# Fitting a nanobody to a PqqD family chaperone

How can a nanobody satisfy a surface that combines strand backbone, aromatic rings, charged side chains and helix faces? That is the problem posed by this site on the lasso peptide biosynthesis PqqD family chaperone from Actinomycetes. Every structure and binding effect described here is computed, not measured.

Target sequence: MPLRPHMTLTETEQGMVLLDEASGRYWTLNATGAAVLRMLLDGDSVEDAVGTLRRRHPDSAERVTADVEAFVRSLRDAEVIVP

Starting binder: EVQLLESGGGLVQPGGSLRLSCAASGFTVSDYAMSWVRQAPGKGPEWVSGISGRSGTTYYADSVKGRFTISRDNSKNTLYLQMNSLRAEDTAVYYCARMDYHGLYDEMAYRGQGTLVTVSS

Modelled complex:
Amino acid sequence: MPLRPHMTLTETEQGMVLLDEASGRYWTLNATGAAVLRMLLDGDSVEDAVGTLRRRHPDSAERVTADVEAFVRSLRDAEVIVP
Amino acid sequence: EVQLLESGGGLVQPGGSLRLSCAASGFTVSDYAMSWVRQAPGKGPEWVSGISGRSGTTYYADSVKGRFTISRDNSKNTLYLQMNSLRAEDTAVYYCARMDYHGLYDEMAYRGQGTLVTVSS
Repeated sequence: MPLRPHMTLTETEQGMVLLDEASGRYWTLNATGAAVLRMLLDGDSVEDAVGTLRRRHPDSAERVTADVEAFVRSLRDAEVIVP
Repeated sequence: EVQLLESGGGLVQPGGSLRLSCAASGFTVSDYAMSWVRQAPGKGPEWVSGISGRSGTTYYADSVKGRFTISRDNSKNTLYLQMNSLRAEDTAVYYCARMDYHGLYDEMAYRGQGTLVTVSS
């Protein structure tokens, strides 16, 4: 899923900042959120990203699923990523 | 009812210092991640600094690291940005923002009207 052209991605020590240059809105992703976004940009499906994170965080697998799905929904609703 | 009021901007010489304030109302500053964003004339916005709500962990863009310090005073419900060793490139309108937490990220939910900082030699 590629980023829309008006989006700027900046690496930080703790994750990433996504900036919508058209609206001035932005998101600060923690390390887990940054990892999810990289998987999606590399062509992984949402299901693949969820599966990877569930294996990394077995004690919180249910929360990871909900968090990833909400994250992707938010990015699509804000037109940050292309479906 | 959520309001963010930035103040403390002005004209300053290169190498000088300013402290920006962001007075918050309608919510408790320590319950939320907060950030500073700036926009130079004719350029896109740039994220500057952030502070997490619970841990108070601070984060900085590489362009300001070591020169700027974000902090908060919970008794005054106010966010601060201490800016030292200012450069012409720091000239911008500075905005504070409240971020809403969503597990994997924080999203900007509210932003003030901004305060202008001009660094001129």

Numbering runs sequentially along each chain, not by an antibody scheme. Each step makes replacements in the working design, the best binder so far.

## Step 1

Binder S35 hydrogen-bonds to and rests against target Y26. In CDR3, L104 pairs its backbone with target N30 and contacts helix residues T32, G33, D67, V68 and F71. What does S35R/L104W do?

Result: Predicted affinity falls, and the starting design stays. No reliable complex emerges. Either larger side chain could crowd the interface.

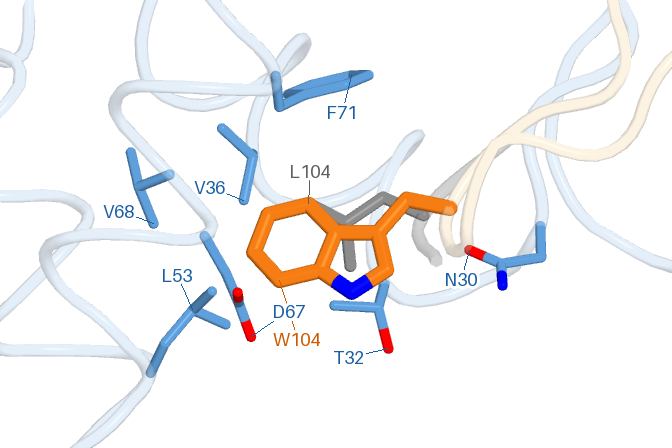
L104W (old side chain gray, new orange) is shown with target residues in blue, including N30, T32, V68 and F71. Only one of the repeated predictions is pictured each time, with dashes for its possible hydrogen bonds; the text follows the consensus of the predictions, so the two can differ.

## Step 2

E107, in the binder's CDR3, forms a salt bridge with target R25 and lies against W27. How does E107N fare?

Result: The variant is predicted to bind worse and is dropped. Its placement is uncertain, but a shorter, neutral amide cannot supply the salt bridge, which probably matters.

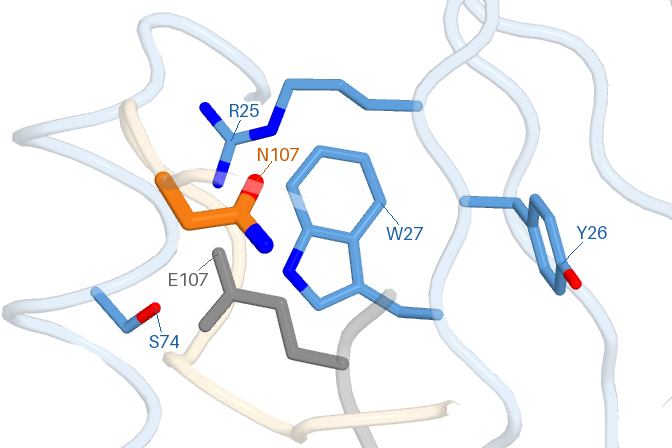
E107N is overlaid on the earlier design's pose, beside target R25, Y26, W27 and S74.

## Step 3

What if E107W puts an aromatic side chain in place of that glutamate, beside target R25 and W27?

Result: Predicted binding is reduced, so E107 stays. The model settles on no dependable arrangement. A small amide and a large ring both lose, suggesting that the negative charge counts.

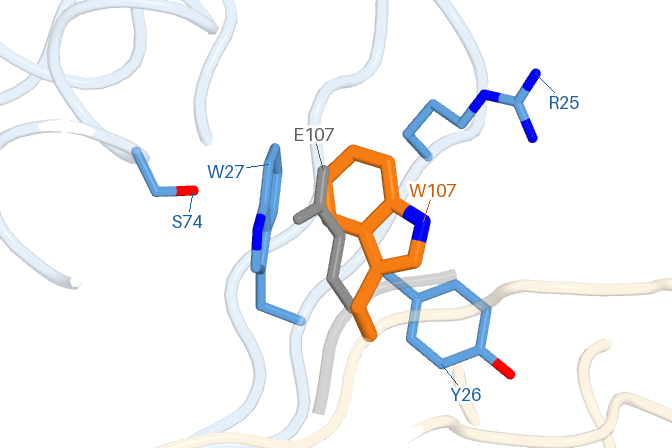
E107W appears with target R25, Y26, W27 and S74.

## Step 4

Binder L104 meets the target's helices, while D106 in CDR3 pairs its backbone with target T28. What follows from L104F/D106F?

Result: Predicted affinity falls, and neither replacement is kept. The binding geometry is unresolved; a phenyl ring may fit poorly at either position.

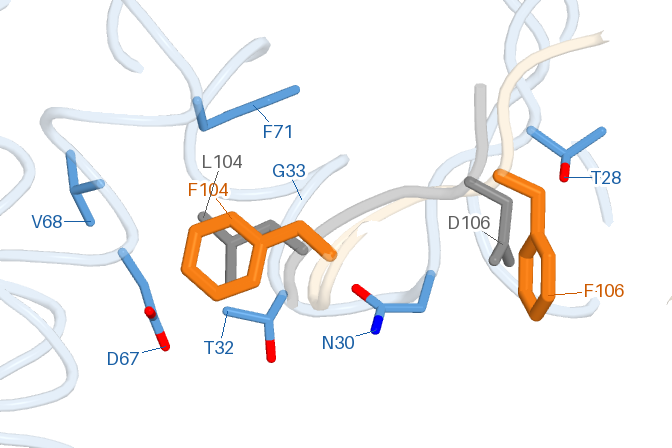
L104F/D106F is drawn with target residues including T28, N30, V68 and F71.

## Step 5

M108, in the binder's CDR3, touches target strand residues R25 and Y26 and hydrogen-bonds to the Y26 backbone. What is the effect of M108L?

Result: Predicted affinity rises sharply, and this becomes the working design. Leucine retains the backbone bond and packing with Y26 but leaves R25, while binder T57 gains contact with target Q14. A branched, less flexible side chain may settle against the ring at lower cost, though the contacts alone do not explain so large a gain.

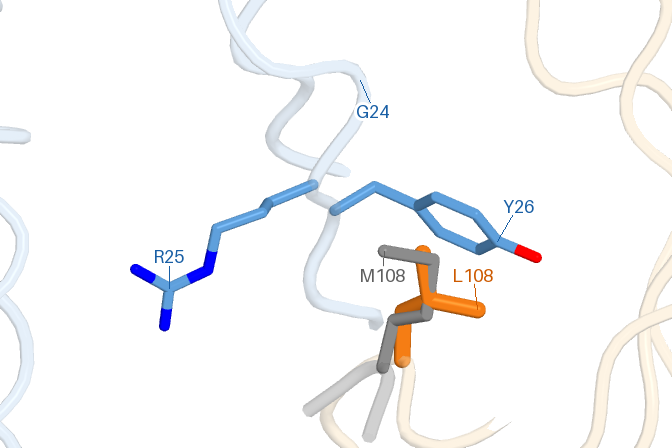
M108L is shown beside target G24, R25 and Y26.

## Step 6

Binder M99, also in CDR3, leans on target Y26, and binder D106 pairs with the target's T28 backbone. How does M99I/D106E compare?

Result: It is predicted to bind far worse and is set aside. No trustworthy complex is obtained. Branching near the backbone at 99 or a longer acid at 106 could be responsible.

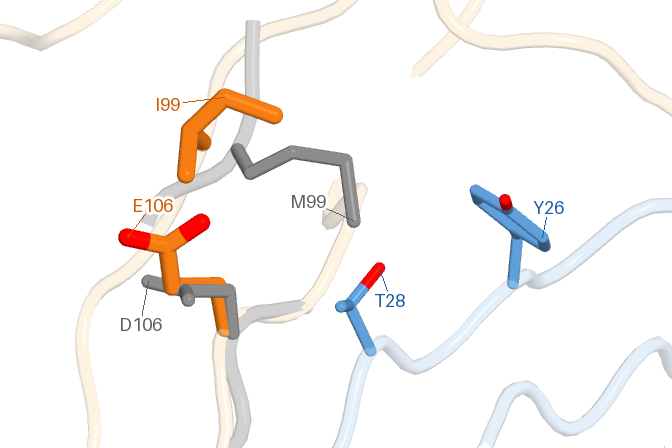
M99I/D106E appears with target Y26 and T28.

## Step 7

In the binder's CDR2, S52 has no lasting target contact, while T57 touches target loop residue Q14. What does S52Y/T57S do?

Result: Predicted binding is essentially unchanged, and the working design stands. The new tyrosine meets Q14 while the new serine only grazes it, so one contact may simply substitute for another.

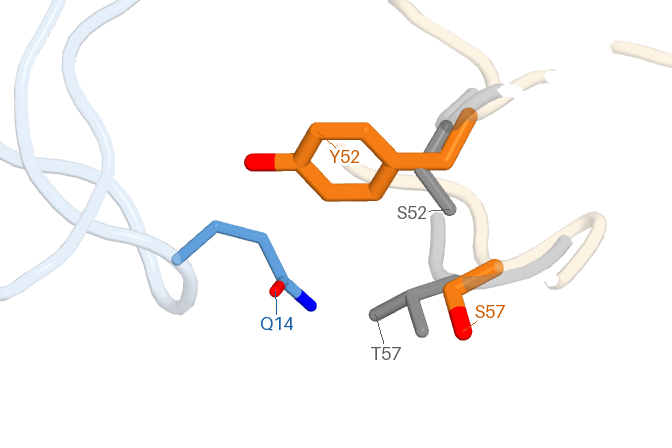
S52Y/T57S is drawn with target Q14.

## Step 8

Binder L104 contacts the helix patch around target F71, and the backbones of binder L104 and D106 pair with target N30 and T28, respectively. What happens with L104I/D106N?

Result: Predicted binding is improved, and both replacements carry forward. I104 keeps leucine's partners, and N106 adds a hydrogen bond to T28. Binder Y105 now packs against target A70 and S74, trading its hydrogen bond to S74 for one to the A70 backbone; binder T57 loses target Q14. The loop may sit better against the helices, but this step cannot credit either replacement alone.

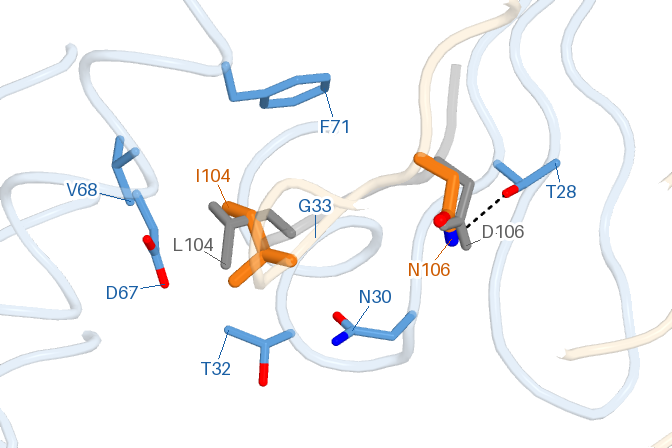
L104I/D106N is shown with target residues including T28, N30, V68 and F71.

## Step 9

Binder Y59, in CDR2, rests on target Q14, and binder N106 has both backbone pairing and a further hydrogen bond with target T28. How does Y59N/N106D fare?

Result: Predicted affinity rises, giving a new working design. N59 only brushes target T12, E13 and Q14, D106 keeps just the backbone pairing, and binder T57 regains target Q14. These contacts offer no clear explanation, and the two effects remain unseparated.

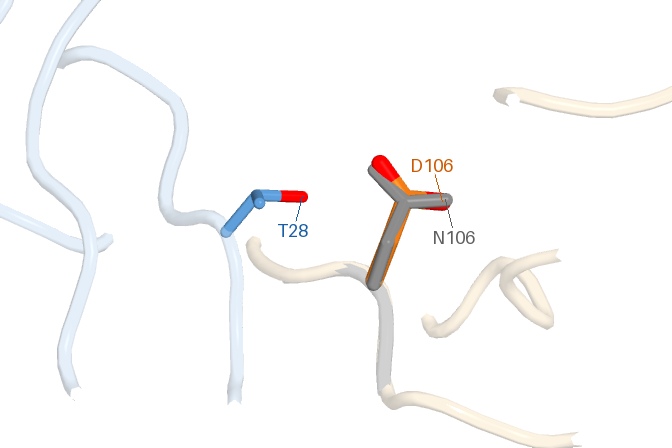
N106D appears beside target T28.

## Step 10

Binder I104 bonds to the target's N30 backbone and sits among T32, G33, D67, V68 and F71. What does I104K do?

Result: Predicted affinity falls steeply, so isoleucine stays. The complex cannot be modelled reliably. Burying a charge near V68 and F71 probably costs more than any attraction to D67 repays.

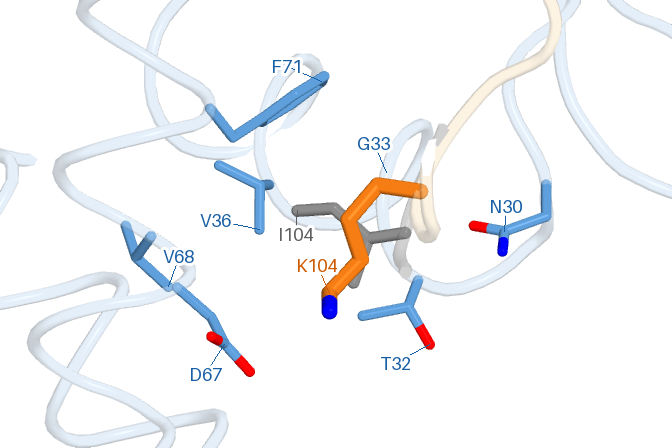
I104K is drawn with target residues including V36, D67, V68 and F71.

## Step 11

With binder I104 on that helix patch and binder D106 paired with target T28, what comes of I104L/D106Y?

Result: The variant is predicted to bind far worse and is discarded. Both positions keep their partners, yet binder T57 loses target Q14, binder Y105 loses packing with target A70, and binder E107 loses a hydrogen bond it had acquired to target S74. These scattered losses suggest a subtly shifted fit.

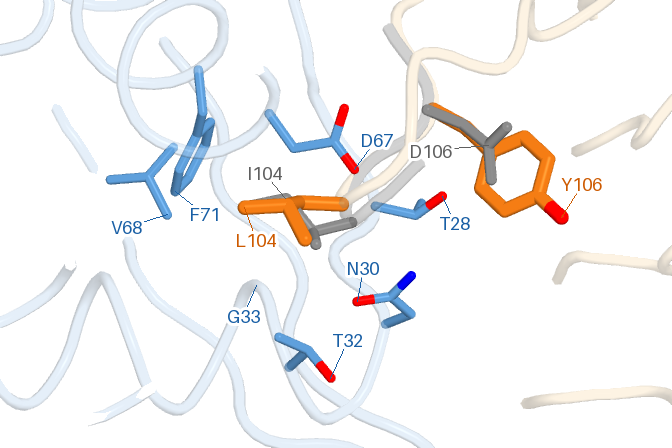
I104L/D106Y is shown with target residues including T28, N30, V68 and F71.

## Step 12

Binder N59 skims the target's T12–Q14 loop. Binder E107 forms a salt bridge with target R25, touches W27 and hydrogen-bonds to S74. What about N59S/E107Y?

Result: Predicted binding is greatly reduced, and the pair is dropped. No convincing arrangement is found. Losing the carboxylate is the likelier cause, given steps 2 and 3, though N59S may contribute.

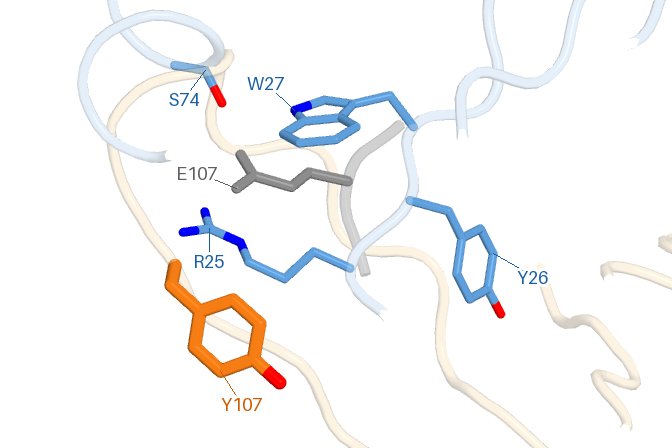
E107Y is overlaid on the earlier design's pose, near target R25, Y26, W27 and S74.

## Step 13

Binder I104 contacts target N30 and the helix patch. What does I104L do alone?

Result: Predicted affinity falls, and I104 is retained. Leucine reaches the same residues, but binder Y105 loses packing with target A70 and S74 and hydrogen-bonds to S74, while binder E107 loses its bond to that serine. Isoleucine's shape may therefore position its neighbours better. The larger loss in step 11 suggests that D106Y carries its own penalty.

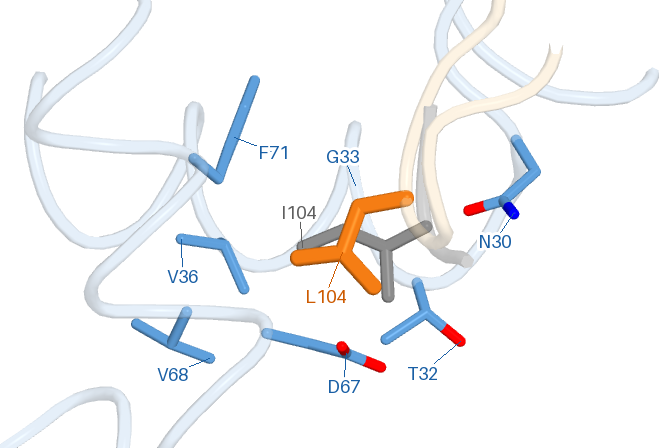
I104L appears with target residues including N30, T32, V68 and F71.

## Step 14

Binder D106 and L108 pair their backbones with target T28 and Y26, respectively, and the leucine also packs against Y26. How does D106N/L108M compare?

Result: Predicted binding is much reduced, and neither is kept. All those contacts persist, N106 adds a hydrogen bond to T28, and M108 reaches target R25, so added contacts need not help. Step 5 points to methionine as the likely main cause.

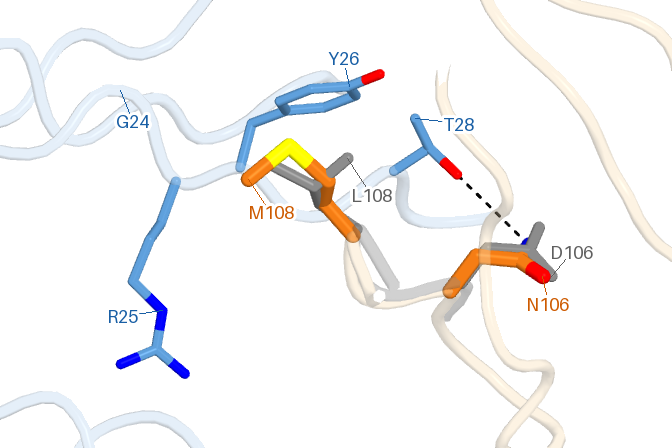
D106N/L108M is drawn with target G24, R25, Y26 and T28.

## Step 15

Binder N59 lightly contacts the target's T12–Q14 loop. Binder Y105 nestles among target W27, L29, A70, F71 and S74, hydrogen-bonding to the A70 backbone. What follows from N59D/Y105E?

Result: Predicted affinity falls sharply, leaving the working design in place. The binder's position is uncertain. Exchanging a ring for a charge in largely nonpolar surroundings is probably costly, and D59 might also repel target E13.

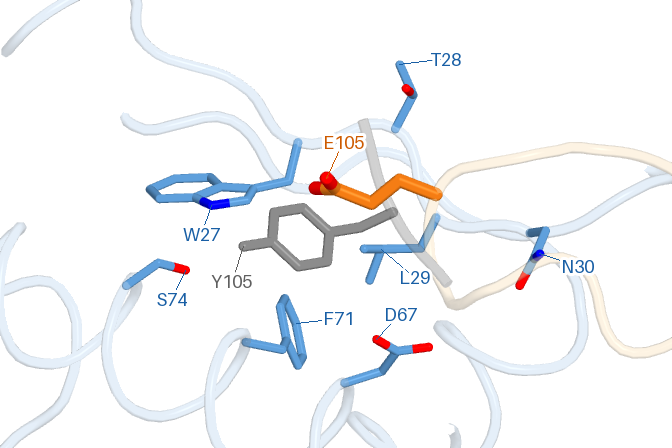
Y105E is shown with target residues including W27, L29, F71 and S74.

## Step 16

Binder N59 grazes the same target loop, while binder L108 packs against and backbone-pairs with target Y26. What does N59Y/L108P do?

Result: This variant is predicted to bind far worse and is rejected. It yields no reliable structure. Earlier designs accommodate Y59, so suspicion falls on proline, which lacks the backbone NH used in strand pairing.

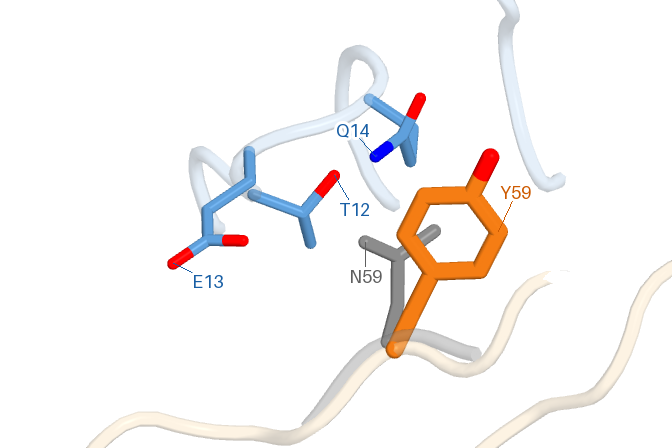
N59Y is overlaid on the earlier design's pose, beside target T12, E13 and Q14.

## What this target wants

The best design is the one from step 9, carrying Y59N/L104I/M108L, and it is predicted to bind far better than the start.

Final binder: EVQLLESGGGLVQPGGSLRLSCAASGFTVSDYAMSWVRQAPGKGPEWVSGISGRSGTTNYADSVKGRFTISRDNSKNTLYLQMNSLRAEDTAVYYCARMDYHGIYDELAYRGQGTLVTVSS

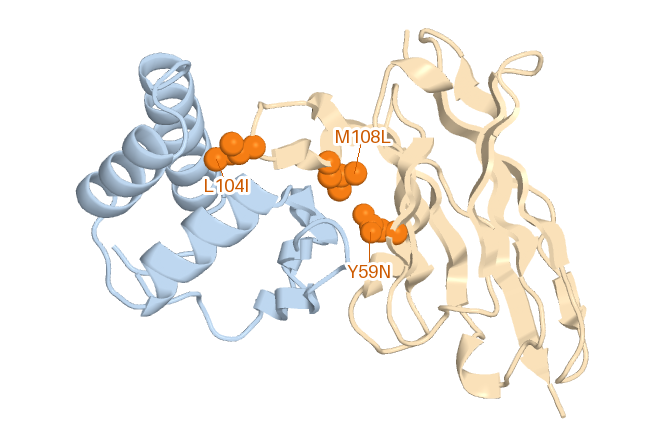
The final complex shows the target in pale blue and the binder in pale orange, with side chains that differ from the start as orange spheres.

The predictions favor a CDR3 whose backbone at 104, 106 and 108 pairs with target N30, T28 and Y26. Single replacements support isoleucine over leucine at 104 against the helices, leucine over methionine at 108 against target Y26, and glutamate at 107 opposite target R25. Paired replacements suggest, less firmly, keeping tyrosine at 105 and a short polar residue, aspartate or asparagine, at 106.

Binder S35, V37, W47 and M99 surround target Y26, though none is varied alone. CDR2 appears more tolerant where it meets target Q14.

The predictions disfavor lysine at 104 and loss of the acid at 107. Paired changes also caution against large rings at 104 or 106, a charge at 105 and proline at 108. Overall, the predictions favor closely matched side-chain shape over simply adding bulk or contacts.